# Designing a nanobody against a class I SAM-dependent methyltransferase

Target sequence: MEQRTRAGYAGTGPGAITPDGCAVELYARLPVGSEPDVIAGAVPAGARILELGCGVGRMTHALLERGFEVTAVDESPEMLERVRGARTICGQVERLDLGETFDVVLLASFLVHAGDPEVRRGMLRTCVRHLAEGGCVLIQREGADYHTNVPRQRVDPAGFTVRIVSVEAVGDGVDSVYAEYEFPDATWTQTFRSRPLTPEQFETALAEEGLRVDRYLTEDGIWVRAVPVG

Starting nanobody, numbered sequentially along its chain: QVKLQESGGGLVQPGESLTLSCAVSVRDFSLYYFGWYRQAPGKQREMVASISSSGKTSYLDSVKGRFTVSRDNTKNTVKLQMNSLKPEDTAIYYCNAGPYSGPSAYEYWGQGTQVTVSS

Folding the sequences together gives this model.
Amino acid sequence: MEQRTRAGYAGTGPGAITPDGCAVELYARLPVGSEPDVIAGAVPAGARILELGCGVGRMTHALLERGFEVTAVDESPEMLERVRGARTICGQVERLDLGETFDVVLLASFLVHAGDPEVRRGMLRTCVRHLAEGGCVLIQREGADYHTNVPRQRVDPAGFTVRIVSVEAVGDGVDSVYAEYEFPDATWTQTFRSRPLTPEQFETALAEEGLRVDRYLTEDGIWVRAVPVG
Amino acid sequence: QVKLQESGGGLVQPGESLTLSCAVSVRDFSLYYFGWYRQAPGKQREMVASISSSGKTSYLDSVKGRFTVSRDNTKNTVKLQMNSLKPEDTAIYYCNAGPYSGPSAYEYWGQGTQVTVSS
Repeated sequence: MEQRTRAGYAGTGPGAITPDGCAVELYARLPVGSEPDVIAGAVPAGARILELGCGVGRMTHALLERGFEVTAVDESPEMLERVRGARTICGQVERLDLGETFDVVLLASFLVHAGDPEVRRGMLRTCVRHLAEGGCVLIQREGADYHTNVPRQRVDPAGFTVRIVSVEAVGDGVDSVYAEYEFPDATWTQTFRSRPLTPEQFETALAEEGLRVDRYLTEDGIWVRAVPVG
Repeated sequence: QVKLQESGGGLVQPGESLTLSCAVSVRDFSLYYFGWYRQAPGKQREMVASISSSGKTSYLDSVKGRFTVSRDNTKNTVKLQMNSLKPEDTAIYYCNAGPYSGPSAYEYWGQGTQVTVSS
């Protein structure tokens, strides 16, 4: 059996695991928090949303319930099999060109922290390319201390434990993160790479691609509304 | 920044009740989930009760029916009503909070309040 895994990424646990180490069944079990409320409060009702990196559709389904029109993109066909009620597109976010525009482009799941700066630049270009006049990009960032205070863990209100077990520098400003997800009946692990970005570094990366921060939507700086410069 | 301050702990007799309160200093209180954890001497910290941003609750089996967690989004407080207290409920109780649920969620913690149920 061949596991299609990117260099520097890994995952263990029951079921299908994507090339970036994400377990499909794990992500299908994860609850939706308040993220859809943050998004809904920042955009017009009924907006057409391009969701980049939708995974199994946790956010997708919540946005559909709130009356948004969602086009959901993920590189993993196994993830997309779980998405219901939305148009799905299987492809790499950083290379996507649909030839159409949307009122909102959503870059969630910490994708902006891609270790390879060219991948990040490509993802940001995808956001700009698909943005209608007057539209906005919504970006989910890591919290300021995500790469510190390790090891740490929490028990989610849905009844599972998340552990950030280790964070190790692997050069060029990139960290390797090892996480565990423990449920009563199964345990998953994931190793992935992430580039921490200070607010200044994040804003510089946006500016390089023609975007500026319109406002930080949450007190912790995790959710950001960005708009074209100009 | 996010600050959590527990109050309401103390010394009680078995069968009595206590109400713990957590005052939360944060702009977007309604977006946060909250939990109450406890840690007895020599034991690991354990989740006692939690409440999501939408009001869904979860409880440790040994406290179900005795403890009730609630939140007041107007006053930015979280409460734990503890009824029918037993000596095994003796612990430091901590309030915690996170802005979002999910695999990488970040949490904030209070300093704790002591609950002692005499044996």

All structures and binding outcomes here are computed predictions rather than measurements.

## Trial 1

Problem: What do L31T in CDR1 and Y100L in CDR3 do to the starting nanobody, the first reference?

Solution: They are predicted to impair binding. In the reference, binder Leu31 rests against target Ser34 and Val38, while binder Tyr100 meets target Glu35, Thr218, Ile222 and Trp223. Smaller side chains may cover these surfaces poorly, but the variant has no reliable pose, and neither substitution can be blamed alone.

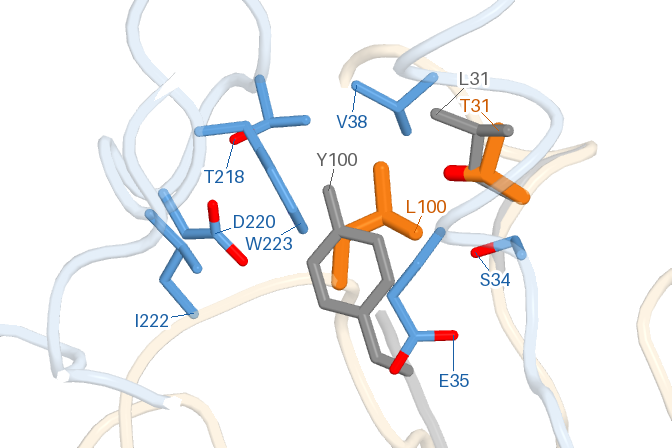
L31T and Y100L are overlaid on the reference pose, with old side chains gray, new ones orange, and target residues including Ser34, Val38 and Ile222 blue. Dashes in these pictures mark polar contacts in a single prediction; the text follows the consensus of the predictions, so the two can differ.

## Trial 2

Problem: How does D28P in CDR1 fare together with P99S in CDR3?

Solution: The variant is predicted to bind more weakly. Binder Asp28 only grazes the target's Leu217–Glu219 stretch, whereas binder Pro99 lies against target Asp220 and hydrogen-bonds through its backbone to target Ser34. Adding one proline and removing another could reshape both loops, though the variant's placement is too uncertain to tell.

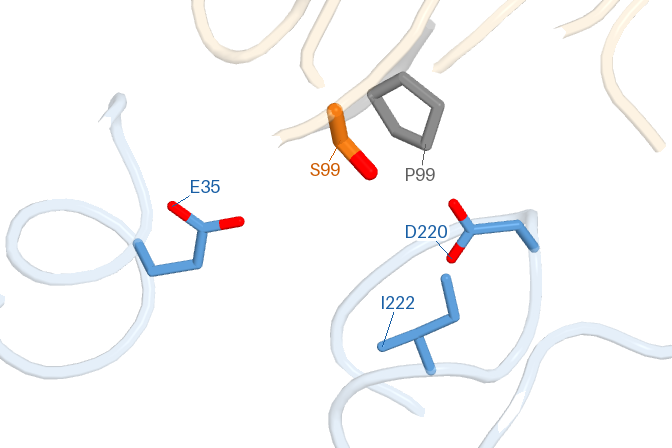
P99S is shown with target Glu35, Asp220 and Ile222.

## Trial 3

Problem: What happens when L31D puts a negative charge into CDR1?

Solution: This is predicted to diminish binding, and no dependable pose emerges. Binder Leu31 covers part of a target helix at Ser34 and Val38. Aspartate is costly to remove from water and probably a poor partner for the nonpolar valine.

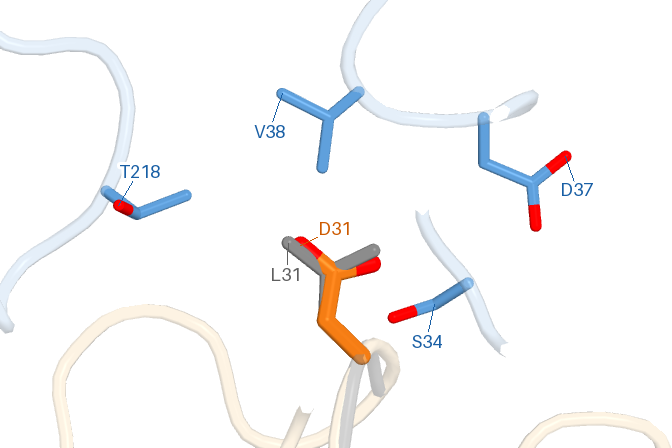
L31D is overlaid on the reference pose beside target Ser34, Asp37 and Val38.

## Trial 4

Problem: What follows from Y33R in CDR1 plus S50H in CDR2?

Solution: Weaker binding is predicted. Binder Tyr33 and Ser50 both lean on target Pro157. Aromatic rings often stack well against proline, so losing tyrosine may matter, but an unreliable pose and two simultaneous substitutions leave the cause open.

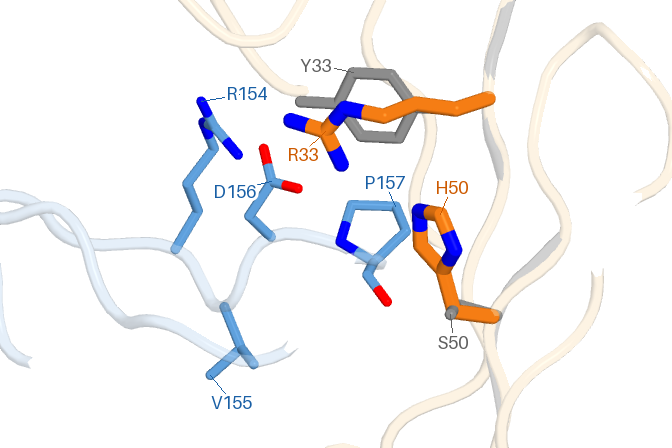
Y33R and S50H are overlaid on the reference pose near target Arg154 through Pro157.

## Trial 5

Problem: How do D28Y in CDR1 and Y106H in CDR3 affect the design?

Solution: The pair is predicted to impair binding. Binder Asp28 is peripheral, but binder Tyr106 touches and hydrogen-bonds to target Asp145. The shorter histidine might not reach that partner, although the variant cannot be placed confidently and either substitution could be responsible.

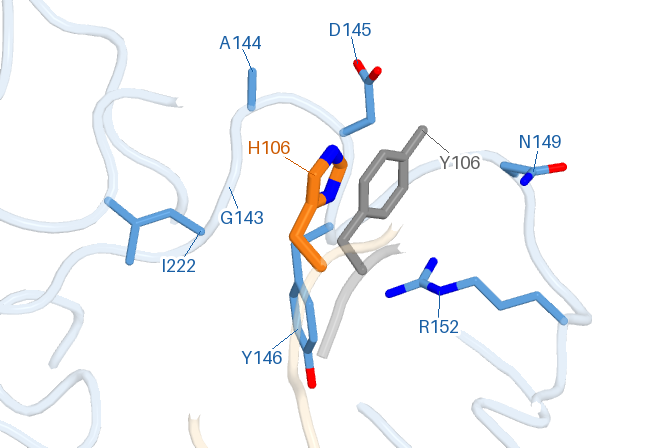
Y106H appears with target Asp145, Tyr146, Asn149 and Arg152.

## Trial 6

Problem: With the starting design still the reference, what does S58L in CDR2 do?

Solution: It is predicted to boost binding greatly. Binder Ser58 hardly reaches target Pro157, whereas leucine settles against its ring, plausibly burying more nonpolar surface. Elsewhere, binder Arg27 gains a hydrogen bond to the backbone of target Leu217, and binder Ala105 loses its packing against target Arg154. S58L is carried into the new reference.

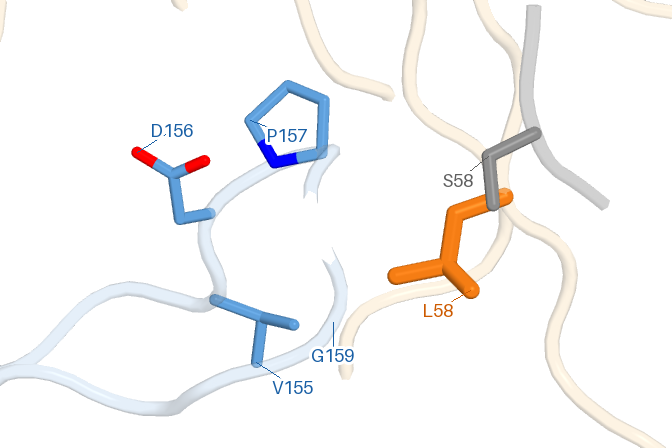
S58L is shown beside target Val155, Asp156, Pro157 and Gly159.

## Trial 7

Problem: What is the effect of L31V, which keeps this CDR1 position nonpolar?

Solution: The variant is predicted to bind more weakly and is set aside. Valine still touches target Ser34 but lacks leucine's backbone hydrogen bond to it, while binder Pro103 gains a backbone hydrogen bond to target Tyr181. Being nonpolar seems insufficient here: valine is shorter and branches closer to the backbone, which may suit the helix less well.

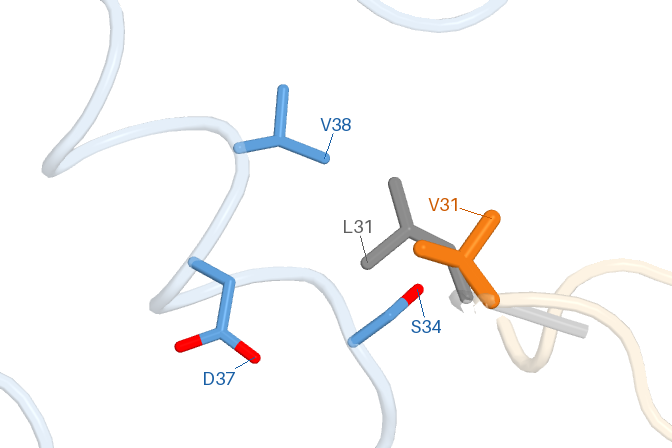
L31V is shown with target Ser34, Asp37 and Val38.

## Trial 8

Problem: How does the design respond to S104N in CDR3?

Solution: S104N is predicted to improve binding. Binder Ser104 lies against target Phe110. Asparagine instead contacts target Tyr146 and Ile164, hydrogen-bonds to target Tyr181, and bonds through its backbone to target Arg152. The longer amide probably reaches partners that serine cannot.

Binder Tyr100 also trades contact with target Trp223 for a hydrogen bond to target Asp220, and binder Asp28 comes close to the similarly charged target Glu219. The reference now carries S58L and S104N.

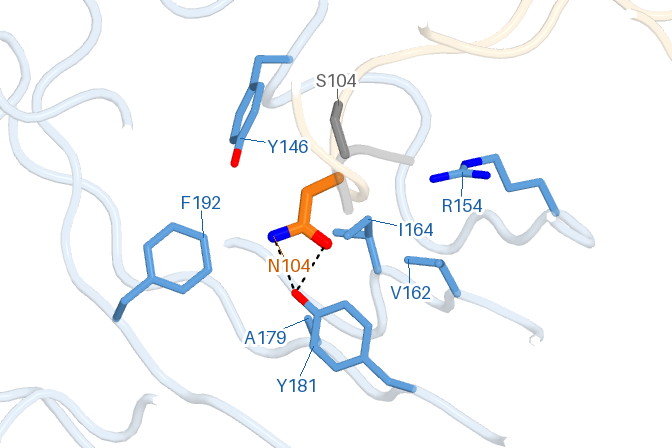
S104N is shown among target residues including Tyr146, Ile164 and Tyr181.

## Trial 9

Problem: What does S101D, an added acid in CDR3, do?

Solution: It is predicted to diminish binding sharply and is dropped. Binder Ser101 hydrogen-bonds to target Glu35 and Gln140 and sits against target Ile222, but aspartate holds no persistent contact. A serine hydroxyl can donate a hydrogen bond to glutamate, whereas a carboxylate cannot and is probably repelled.

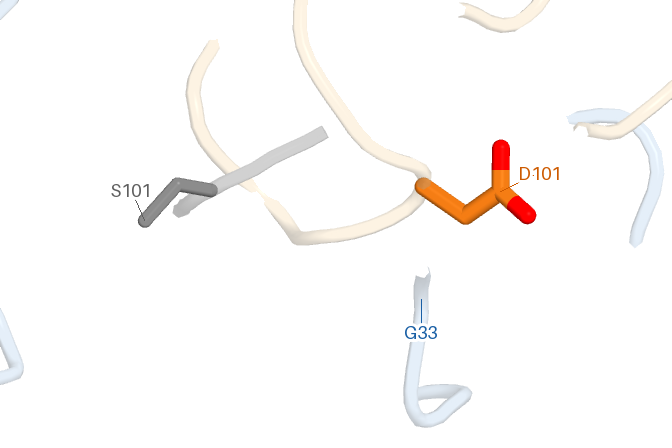
S101D is shown near target Gly33, with the reference binder overlaid on the variant's pose.

## Trial 10

Problem: What happens when G102L adds a side chain to CDR3?

Solution: Predicted binding is essentially unchanged, so the reference keeps glycine. Binder Gly102 only skims the target, while leucine reaches target Leu30 and Phe160. However, binder Tyr100 loses its hydrogen bonds to target Thr218 and Asp220. New nonpolar packing and lost polar contacts may roughly cancel.

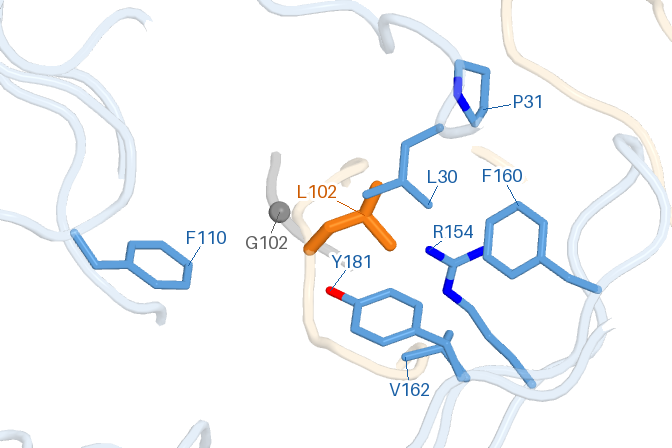
G102L appears with target residues including Leu30, Phe110 and Phe160.

## Trial 11

Problem: How does S50Q in CDR2 fare with Y108E in CDR3?

Solution: Together they are predicted to impair binding, and neither is kept. Glutamine reaches further than binder Ser50, contacting target Val155 and Pro157 and hydrogen-bonding to the valine's backbone, but binder framework residue Tyr37 loses its own bond to that backbone. Binder Tyr108 hydrogen-bonds to target Asp145, whereas glutamate finds no lasting partner, perhaps through charge repulsion. The two effects cannot be separated.

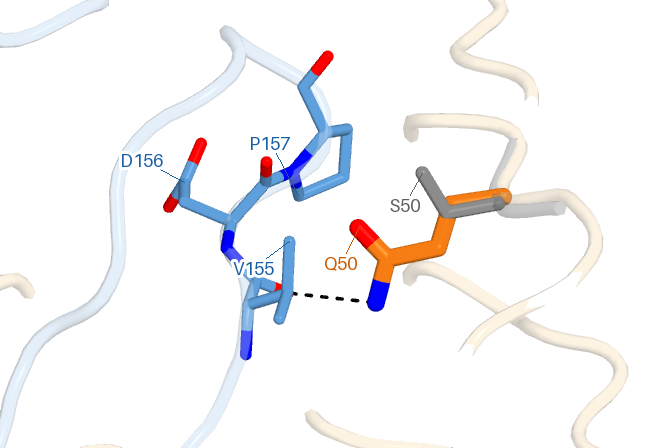
S50Q is shown beside target Val155, Asp156 and Pro157.

## Trial 12

Problem: What does the CDR1 substitution Y33R do on its own?

Solution: The design is predicted to bind more weakly, so tyrosine stays. Binder Tyr33 hydrogen-bonds to target Arg154 and rests on both it and target Pro157. Arginine loses the bond and the proline contact and puts a positive charge against target Arg154. These costs appear to outweigh a new salt bridge from binder Glu107 to that same residue.

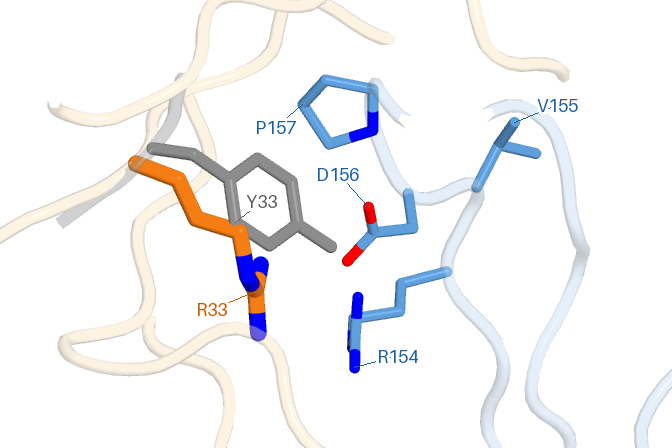
Y33R is shown with target Arg154 through Pro157.

## Trial 13

Problem: What comes of combining V26R in CDR1 with A105G in CDR3?

Solution: This variant is predicted to bind far more tightly. Binder Val26 scarcely meets target Glu219, whereas arginine lies against it and forms a salt bridge. Glycine gives up binder Ala105's packing against target Tyr146 and its backbone hydrogen bond to target Arg152, while binder Pro103 and Asn104 gain contact with target Phe110.

Both charge pairing and a more flexible CDR3 could contribute, and neither is tested alone. Both substitutions join the reference.

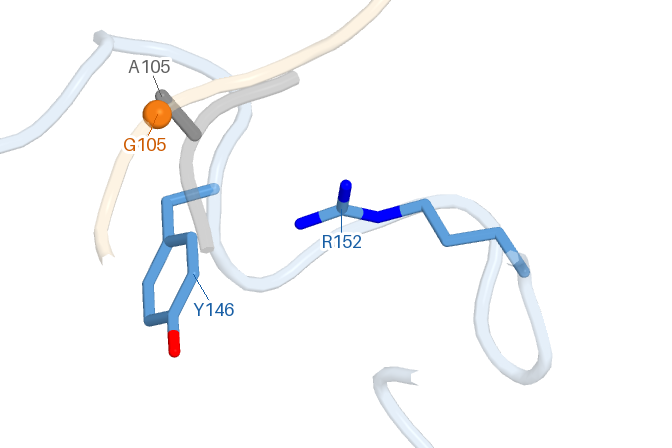
A105G is shown with target Tyr146 and Arg152.

## Trial 14

Problem: How do R27T in CDR1 and S53N in CDR2 affect the design?

Solution: Much weaker binding is predicted, and the reference stands. Threonine still touches target Glu219 but loses the salt bridge and backbone hydrogen bond that binder Arg27 makes there. Binder position 53 only brushes target Gly33 and Ser34 with either side chain. The contacts point toward the lost arginine, although the pairing prevents a firm assignment.

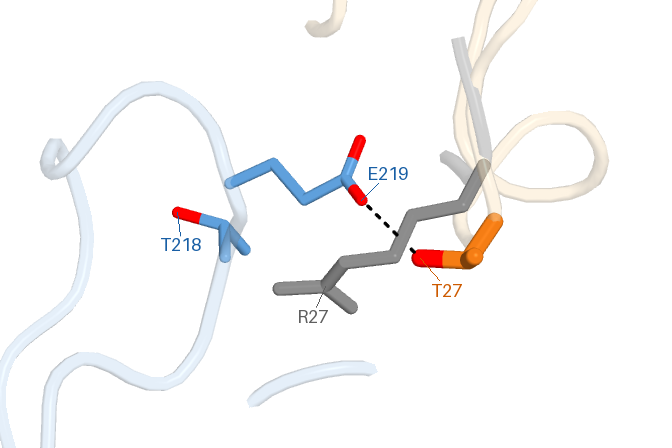
R27T appears beside target Thr218 and Glu219.

## Trial 15

Problem: What is the result of Y33D in CDR1 with E107D in CDR3?

Solution: They are predicted to impair binding severely and are discarded. Binder Asp33 still touches target Pro157 but lacks tyrosine's hydrogen bond to target Arg154. Binder Glu107 forms salt bridges with target Arg152 and Arg154, whereas aspartate, one carbon shorter, merely touches the latter. Charge seems to need sufficient reach, though either substitution may drive the decline.

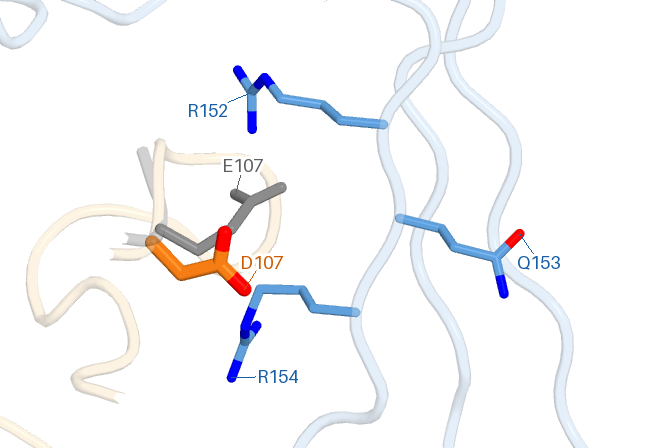
E107D is shown with target Arg152, Gln153 and Arg154.

## Trial 16

Problem: What does Y106D do in CDR3?

Solution: It is predicted to diminish binding greatly, so tyrosine remains. Binder Tyr106 lies against target Asp145 and Arg152 and hydrogen-bonds to target Asn149. Aspartate instead touches target Gly143 and bonds to the backbone of target Ala144 and Tyr146, while binder Tyr100, Ser101 and Pro103 all lose contacts. Replacing the ring with an acid near target Asp145 may unsettle the whole loop.

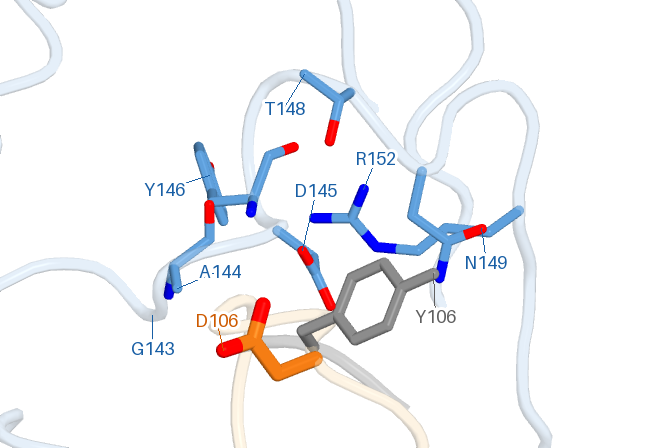
Y106D appears among target residues including Gly143, Asp145, Asn149 and Arg152.

## Trial 17

Problem: How does L31V in CDR1 fare now that the reference also carries S104N, V26R and A105G?

Solution: It is again predicted to impair binding and is not kept. This time valine preserves the backbone hydrogen bond to target Ser34 but loses leucine's contact with target Val38, and binder Tyr100 loses its packing against target Glu35. The losses differ from those in trial 7, so no single contact explains both results; leucine's overall shape probably fits better.

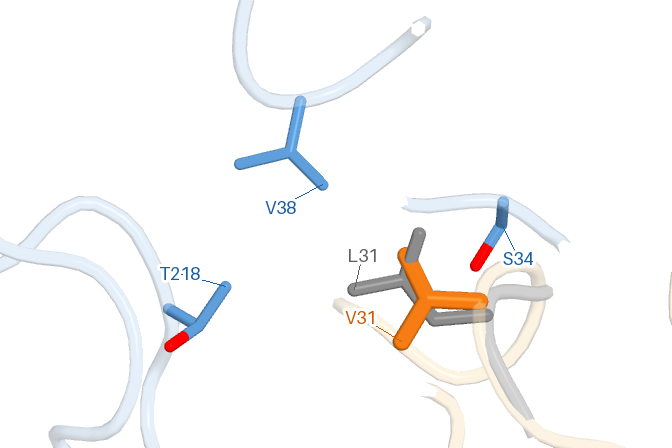
L31V is shown beside target Ser34, Val38 and Thr218.

## What this target wants from a binder

The best design carries V26R, S58L, S104N and A105G. It is predicted to bind far more tightly than the start, with a confidently modelled interface.

Final sequence: QVKLQESGGGLVQPGESLTLSCAVSRRDFSLYYFGWYRQAPGKQREMVASISSSGKTLYLDSVKGRFTVSRDNTKNTVKLQMNSLKPEDTAIYYCNAGPYSGPNGYEYWGQGTQVTVSS

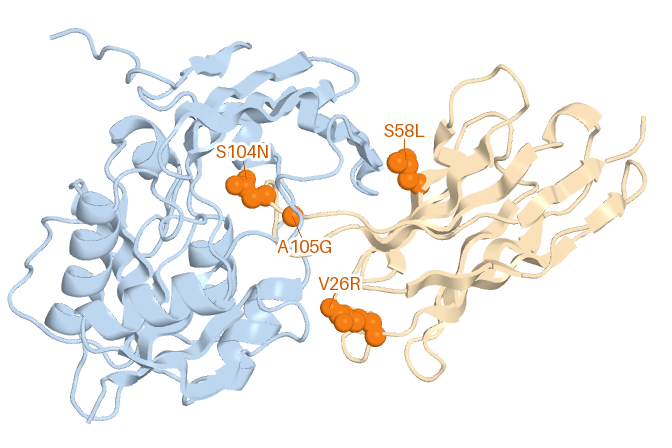
The final complex shows the target in pale blue and the binder in pale orange, with side chains that differ from the start as orange spheres.

In CDR1, the predictions favor arginines at binder positions 26 and 27 facing target Glu219, and leucine at 31 against the helix bearing target Ser34 and Val38. Around target Pro157 they favor aromatic and nonpolar cover from binder Tyr33 and Leu58, with framework Tyr37 and Met47 holding target Val155.

In CDR3, they favor binder tyrosines at 100, 106 and 108, a small hydroxyl at 101, an amide at 104, and a glutamate at 107 long enough to reach target Arg152 and Arg154. Support for binder positions 26, 27, 100, 107 and 108, as for glycine at 105, rests on paired substitutions and modelled contacts.

The predictions disfavor shortening binder Leu31, placing a positive charge at binder position 33, and putting aspartate at binder positions 101 or 106, near the target's own acids. Added contacts do not guarantee a predicted gain, since others can be lost elsewhere.